# Shaping a Helical Minibinder for an OmpR Family Regulator

## The starting interface

The starting design was a 94-residue minibinder that laid its second and third helices against a DNA-binding response regulator of the OmpR family from Conexibacter.

Target sequence: MSSRDARERLRAGGLDVVPAAYTARAGGGVVPLTPREFELLVELMRRPDEVLTREHLYERCWGQPMAPSDRAVDVYVRKLRAKLERAVPDHAFIHTHYRLGYRFSPQPTEPAQSAAREREASEAAVFRQAR

Starting binder: QESAEEKLKRILRAMERELKRFDEQNGGALTEELRREFEDMEPFFERMIELLRQDPNPSSEELESWLAQAEASYEDFMENMELHREESAREAEQ

In silico complex, binder last:
Amino acid sequence: MSSRDARERLRAGGLDVVPAAYTARAGGGVVPLTPREFELLVELMRRPDEVLTREHLYERCWGQPMAPSDRAVDVYVRKLRAKLERAVPDHAFIHTHYRLGYRFSPQPTEPAQSAAREREASEAAVFRQAR
Amino acid sequence: QESAEEKLKRILRAMERELKRFDEQNGGALTEELRREFEDMEPFFERMIELLRQDPNPSSEELESWLAQAEASYEDFMENMELHREESAREAEQ
């Protein structure tokens, strides 16, 4: 790889993220993420299909241990998810695993079920769609 | 006229000024939450500024992305601040 090509590039489901350059794009346009949303997206995309705990995400992105009652990860994941759905409406990217954390896995959205499935996925711990 | 570095700095300073104004009006725990949000953003802006100093001619795509993200950060911060003003006003009214 050339030195420019050696930069980490995270591509999945129509997202194109370059962490070192602080760029996030989809469908030829900018996805305007705040710093925390960007860092959460990068951490999630680096470990696709893995369930990352809120504590892990907090420590990686905030650089310190998470207080037990701190809900910052949940707040920022909700904001991040909404921006990704706006940018790429035919995919769901971030899936809630009840009492465990969050998993990045681009999946086509099913029209009538996206909001209800996110709630139920936190309870069921599995988002399953055959492709 | 205004360089991308100058614009990033201006946006960051604008958020800091609004936080100081909020603190003067409200104080307390709501200001501390917003202060943490600002402090979480500040290093991100500083890293973008450093990238511009290392390579003052980034691609137009990179520049567009950085400026859009800085504006999104400002808009999010101001929206959160307005929500906190509304909470503070309701509490004061009993």

From helix 2, binder Met41, Phe44, Arg47 and Leu51 lay over the target's Tyr22 and Pro35. Helix 3 ran along the target's Tyr22–Arg25 strand and past its Val30, Pro32 and Thr34. Salt bridges joined binder Asp40, Glu62, Glu64 and Asp76 to target Arg36, Arg7, Arg25 and Lys79, respectively.

All structures and binding changes described here were computed, and none was confirmed by measurement. Each step mutated the incumbent, the best design up to that point, and was judged against it.

## Contacts along helices 2 and 3

Step 1 combined Asp40→Ala + Glu61→Leu + Glu64→Lys + Ser73→Asn. In the binder, Asp40 had paired with target Arg36, both glutamates had met target Arg25, and Ser73 had grazed target Thr34 and Pro35. Predicted affinity fell far below the incumbent's, and the variant could not be placed reliably on the target. Removing three acids beside arginines, and making one a base, probably spoiled the charge match, although no single mutation could be blamed.

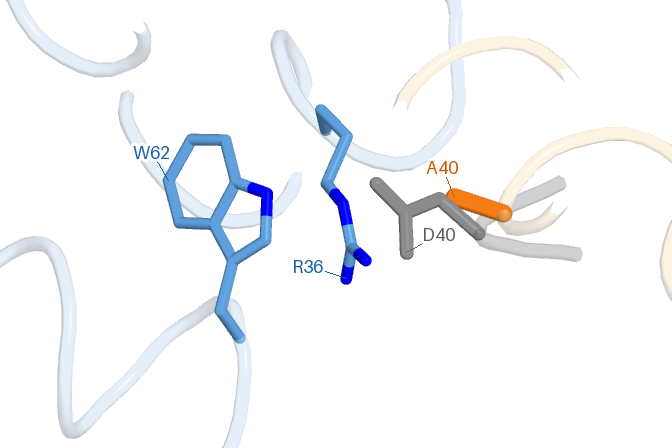
Binder Asp40→Ala near target Arg36 and Trp62, with the old side chain gray, the new one orange and target residues blue. Only one of the repeated predictions is pictured each time, with dashes for its possible hydrogen bonds; the discussion ignores those that don't recur across predictions.

Step 2 made Met41→His + Phe44→Ile + Ser65→Ala + Trp66→Ala. Binder Met41 and Phe44 had covered target Pro35, Phe44 and Trp66 had touched Tyr22, and Ser65 had rested on Thr23 and Val30. Trp66 also hydrogen-bonded to the backbone of target Ala21. The set was expected to lower affinity sharply, and again no trustworthy binding mode emerged. Together the mutations may have removed too much nonpolar surface.

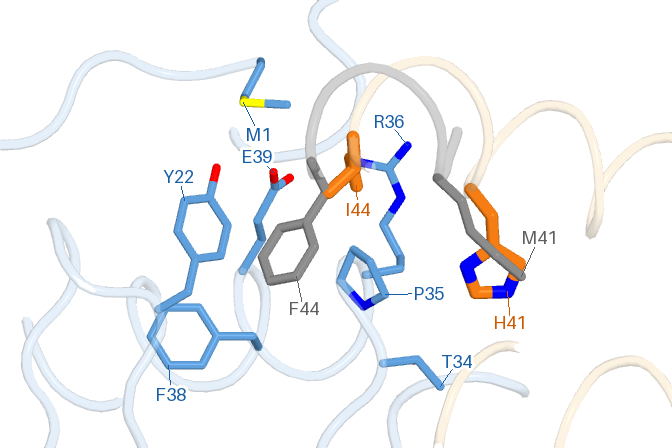
Binder Phe44→Ile and Met41→His near target Tyr22, Pro35, Arg36 and Phe38.

Step 3, Ala72→Ile, enlarged a binder residue that sat on target Pro32. With isoleucine in place, the binder was predicted to hold the target about as before, so the starting design remained the incumbent. Ile72 also reached target Leu33, Thr34 and Lys83, but touching more residues brought no evident benefit.

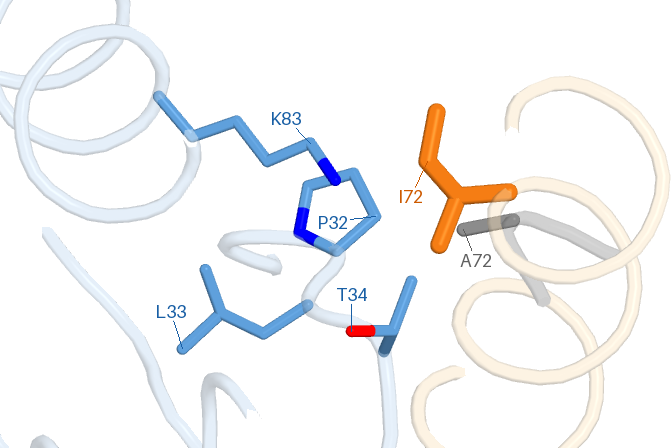
Binder Ala72→Ile beside target Pro32, Leu33, Thr34 and Lys83.

## The surface around target Pro35

Step 4 introduced Asp40→Phe + Met48→Asn + Gln54→Arg + Met78→Leu. Binder Asp40 had its salt bridge to target Arg36, Met48 only brushed target Tyr22, and the other two made no lasting contact. The calculation placed this variant above the incumbent, and all four mutations were carried forward.

Phe40 lay against target Pro35 and Arg36, while the other new residues had no stable hold on the target. The binder also shifted: its Ala68 met Pro32 and its Gln69 met Pro35. Meanwhile Gln69 lost a hydrogen bond to the Tyr22 backbone, Arg47 stopped packing on Tyr22, and Ser65 left Val30. An aromatic ring suits a proline and the aliphatic stem of an arginine, but the gain could not be assigned to Phe40 alone.

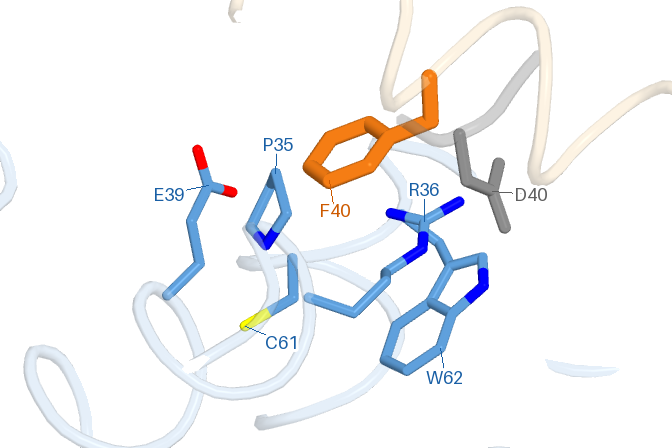
Binder Asp40→Phe with target Pro35, Arg36, Glu39, Cys61 and Trp62.

Step 5, Phe40→Tyr, added a hydroxyl to the binder ring lying on target Pro35 and Arg36. Predicted affinity was essentially retained, and the incumbent kept phenylalanine. Tyr40 preserved both contacts and hydrogen-bonded to target Glu39. That bond may merely have replaced bonds to water.

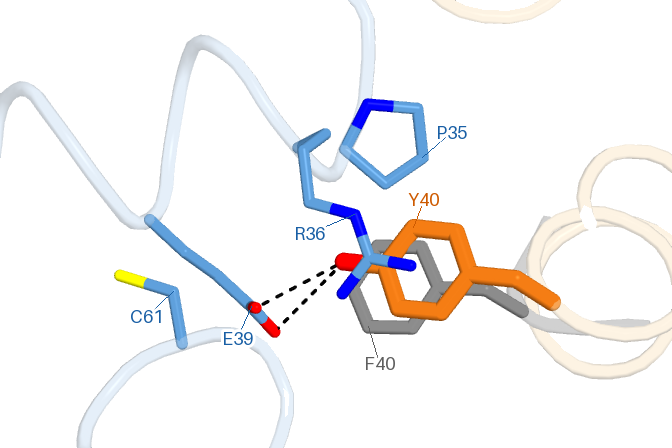
Binder Phe40→Tyr near target Pro35, Arg36 and Glu39.

Step 6 was Gln69→Met, at a binder position that touched target Pro35. The mutation was expected to raise affinity, and the variant became the incumbent. Met69 contacted target Tyr22, Leu33, Thr34, Pro35 and Phe38, while binder Arg47 packed on Tyr22 again and Glu62 on Thr23. A flexible, nonpolar chain probably fitted this largely hydrophobic hollow better than an amide, which is costly to strip of water.

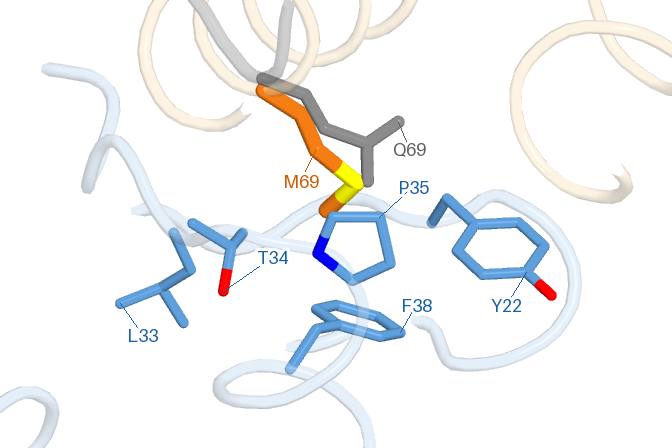
Binder Gln69→Met among target Tyr22, Leu33, Thr34, Pro35 and Phe38.

Step 7, Met69→Arg, replaced the binder side chain nestled in that hollow. The resulting binder was predicted to hold the target more loosely, so methionine stayed. Arg69 hydrogen-bonded to the backbone of target Tyr22 but packed only against Pro35. Binder Asp76 gained a hydrogen bond to target Tyr76, whereas binder Glu37 lost its hold on that residue and Arg47 lost its bond to the target Ala20 backbone. Arginine had length and flexibility, but its charge presumably kept it from settling among nonpolar groups.

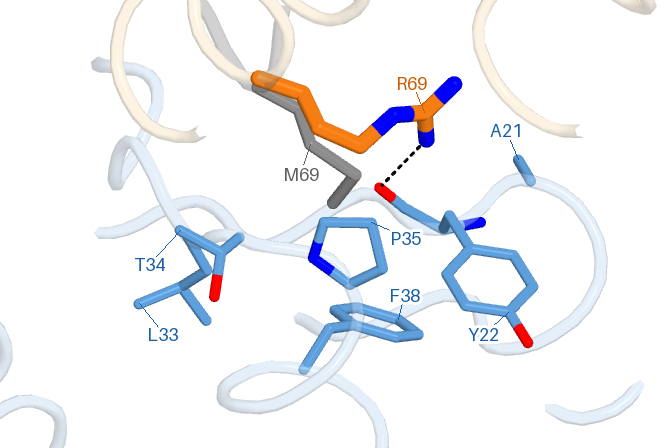
Binder Met69→Arg near target Tyr22, Leu33, Pro35 and Phe38.

## The charged rim

Step 8 combined Glu37→Lys + Glu61→Gln + Glu64→Arg + Asp76→Glu. Binder Glu37 had formed a salt bridge with target Arg36 and both packed and hydrogen-bonded against target Tyr76. Binder Glu61 and Glu64 had flanked target Arg25, with Glu64 also touching Val30. Binder Asp76 had touched Thr34 and paired with Lys79, close to the target's own Glu37.

Modelling put this variant far below the incumbent. Binder Lys37 found no regular partner, and Arg64 brought positive charge up to target Arg25. Gln61 still touched Arg25, while Glu76 kept the aspartate's contacts and added target Tyr76. The two charge reversals were the likeliest causes, though neither was tested alone.

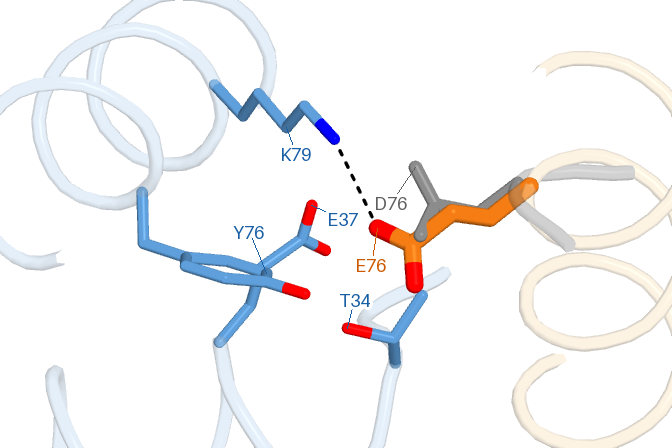
Binder Asp76→Glu beside target Thr34, Glu37, Tyr76 and Lys79.

Step 9 made only Glu37→Trp, changing the binder acid that bridged target Arg36 and Tyr76. Predicted affinity was greatly diminished, and the incumbent stood. Trp37 still hydrogen-bonded to Tyr76 but gave up the packing and the salt bridge. Binder Asp76 no longer lay near target Glu37, yet that relief did not compensate. Along with step 8, this suggested that the position needed an acid.

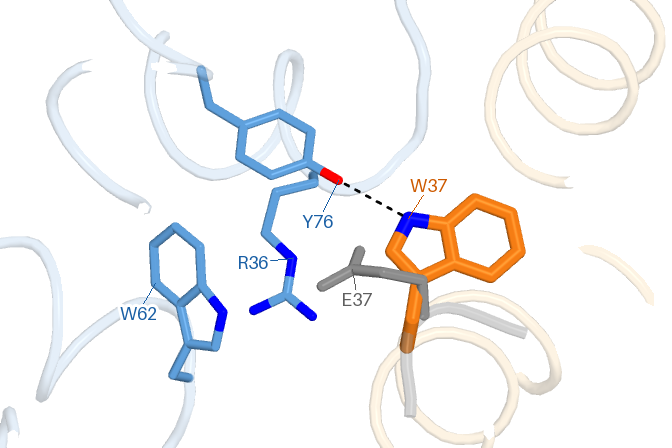
Binder Glu37→Trp near target Arg36, Trp62 and Tyr76.

## Packing against target Pro32, Tyr22 and Pro35

Step 10, Ala72→Phe, returned to the binder's contact with target Pro32. It was expected to lower affinity severely and was discarded. Phe72 still packed only on Pro32, and binder Ser65 gained a hydrogen bond to the target Tyr22 backbone. These contacts did not explain the loss. Since isoleucine had been tolerated, the larger, rigid ring may have exceeded the available room.

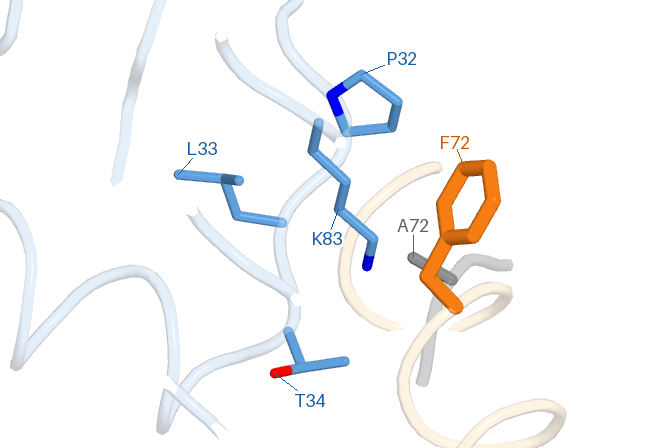
Binder Ala72→Phe with target Pro32, Leu33, Thr34 and Lys83.

Step 11, Phe44→Val, shrank the binder residue lying on target Tyr22 and Pro35. With valine there, the binder was predicted to grip the target more tightly, and this variant became the incumbent. Val44 kept both contacts, while binder Glu64 slipped off target Val30. No new contact accounted for the gain, but the smaller side chain may have let the helices seat more comfortably.

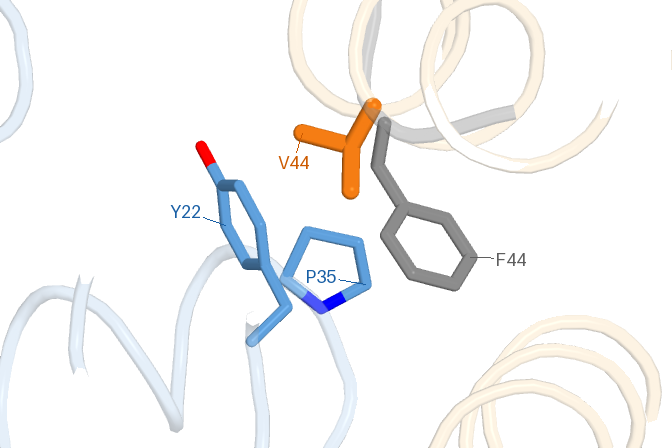
Binder Phe44→Val against target Tyr22 and Pro35.

Step 12 was Met69→Phe, in the hollow lined by target Tyr22, Leu33, Thr34, Pro35 and Phe38. The calculation placed it far below the incumbent. Phe69 retained only Thr34 and Pro35, and binder Glu37 lost its contacts with target Trp62 and Tyr76. Nonpolar character alone seemed insufficient: a stiff ring probably could not follow the path of a slender methionine.

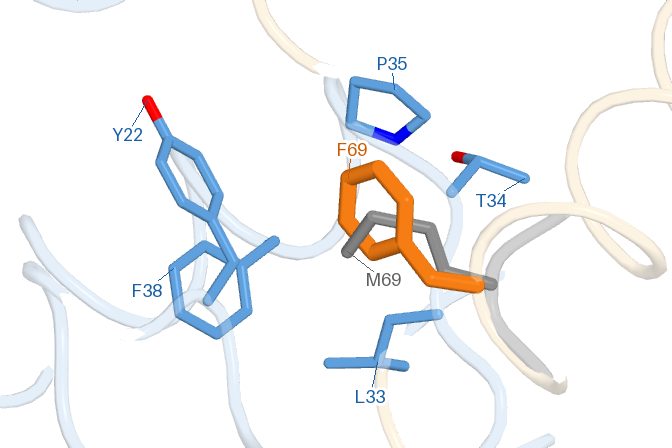
Binder Met69→Phe near target Tyr22, Leu33, Thr34, Pro35 and Phe38.

## The target strand and its neighbors

Step 13, Glu62→Leu, altered a binder residue that now rested on target Thr23 without its original salt bridge to Arg7. Predicted affinity was about unchanged, and glutamate stayed. Leu62 only skimmed target Ala21 and Thr23, suggesting that this position contributed little through either charge or packing.

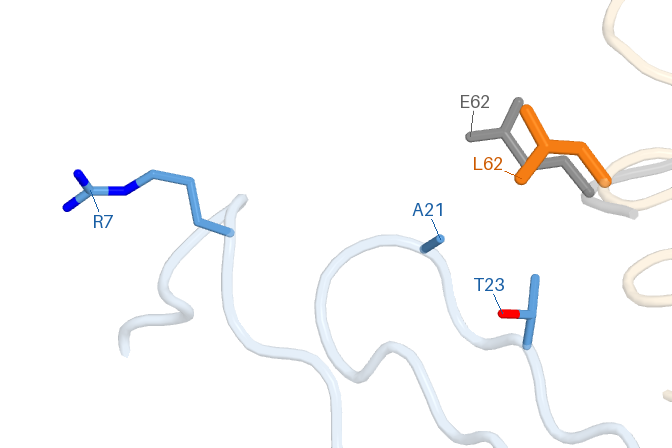
Binder Glu62→Leu near target Arg7, Ala21 and Thr23.

Step 14, Val44→Ala, further trimmed the binder's contact with target Tyr22 and Pro35. It was expected to lower affinity, so valine was kept. Ala44 still touched both residues, but binder Glu37 lost its hydrogen bond to target Trp62. The series suggested an optimum size, with phenylalanine too bulky and alanine too small to fill the space.

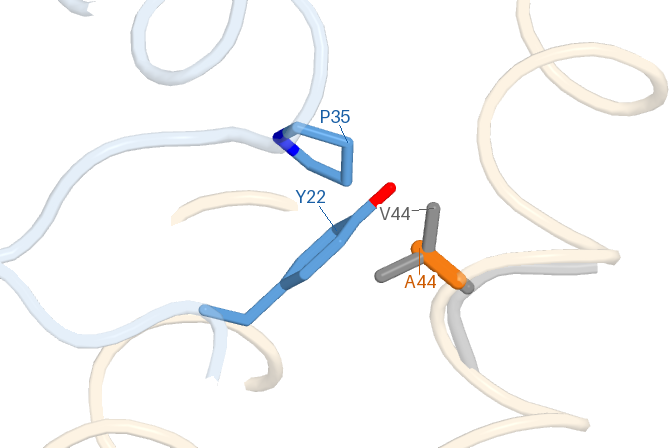
Binder Val44→Ala beside target Tyr22 and Pro35.

Step 15 combined Met41→Val + Val44→Asp + Ser65→Thr + Asn80→Asp. Binder Met41 had touched target Pro35, Val44 both Pro35 and Tyr22, and Ser65 Thr23, while Asn80 had hydrogen-bonded to Lys79. So altered, the binder was predicted to bind far more loosely, and the set was dropped.

Val41 lost steady contact, Asp44 kept only Pro35, and Thr65 barely reached the target strand. Binder Glu37 let go of target Arg36 and Trp62, and Arg47 of Ala20. New salt bridges from binder Asp80 to Lys79 and Asp76 to Lys83 did not compensate, nor did Glu64's return to Val30. Placing a charge on the nonpolar patch was a plausible cause, but it was not isolated.

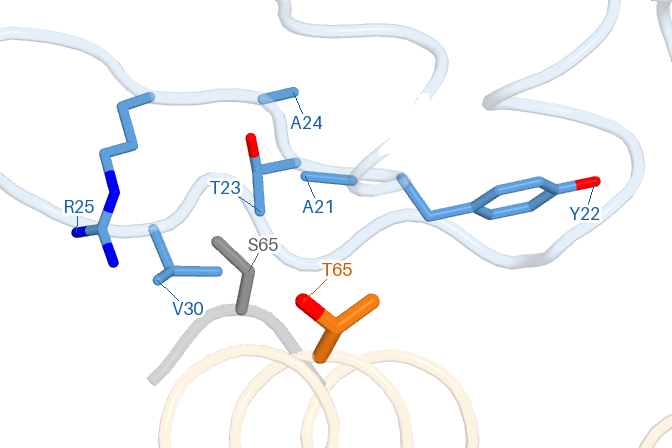
Binder Ser65→Thr alongside target Ala21, Tyr22, Thr23, Arg25 and Val30.

Step 16, Ala68→Phe, enlarged the binder residue over target Val30 and Pro32. Modelling placed it level with the incumbent, which was retained. Phe68 touched the same pair, while binder Glu62 lost contact with target Thr23. This site seemed open enough to accept a ring without rewarding it.

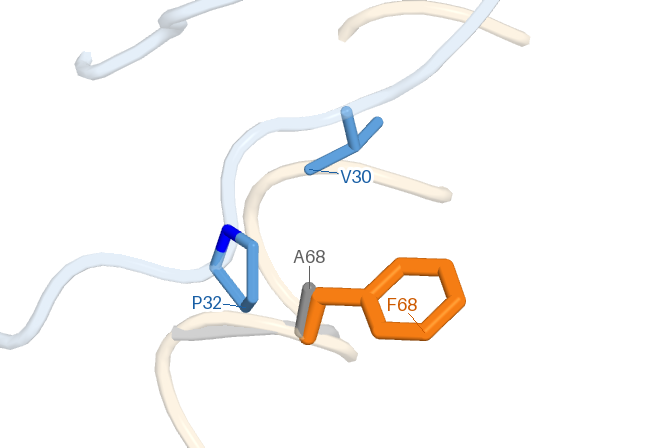
Binder Ala68→Phe over target Val30 and Pro32.

Step 17, Glu62→Phe, revisited the binder's contact with target Thr23. Predicted affinity stayed about the same, and the incumbent was unchanged. Phe62 packed against target Ala21 and Thr23. As with leucine, a nonpolar group offered no clear advantage, probably because the position was peripheral.

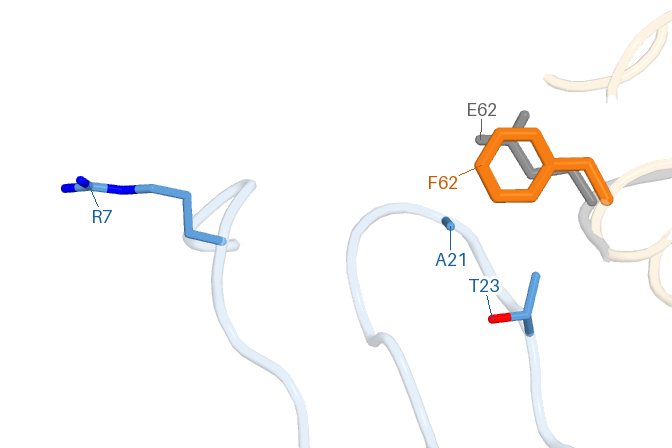
Binder Glu62→Phe near target Arg7, Ala21 and Thr23.

## The interface as a whole

The best design was the incumbent from step 11, carrying Asp40→Phe + Phe44→Val + Met48→Asn + Gln54→Arg + Gln69→Met + Met78→Leu. It was predicted to bind far better than the starting design, and its interface was modelled with confidence.

Final binder: QESAEEKLKRILRAMERELKRFDEQNGGALTEELRREFEFMEPVFERNIELLRRDPNPSSEELESWLAMAEASYEDFLENMELHREESAREAEQ

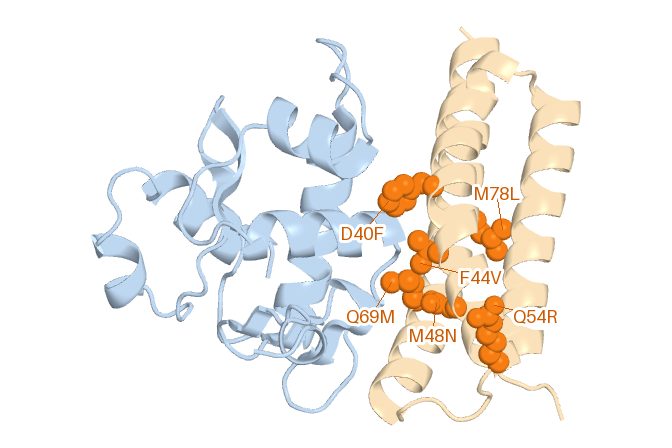
The whole final complex, with the target pale blue, the binder pale orange and side chains that differ from the start as orange spheres.

The predictions favored a closely fitted nonpolar center on target Tyr22, Pro35 and Phe38. Binder position 69 did best with flexible methionine, ahead of glutamine, arginine and phenylalanine, and position 44 with mid-sized valine. Position 40 accepted either phenylalanine or tyrosine over target Pro35 and Arg36. Binder Met41, Arg47 and Trp66 supported this center, although none was tested alone.

Around it, the predictions favored acids facing the target's bases, most clearly binder Glu37, which joined target Arg36, Trp62 and Tyr76. Binder Glu61 and Glu64 at target Arg25, and Asp76 at Lys79, fitted the same pattern on less direct evidence. Binder positions 62 and 68 tolerated bulk without benefit. The changes to avoid were charge in the nonpolar center, positive groups facing the target's arginines, loss of the acid at binder position 37, and aromatic rings at positions 69 and 72.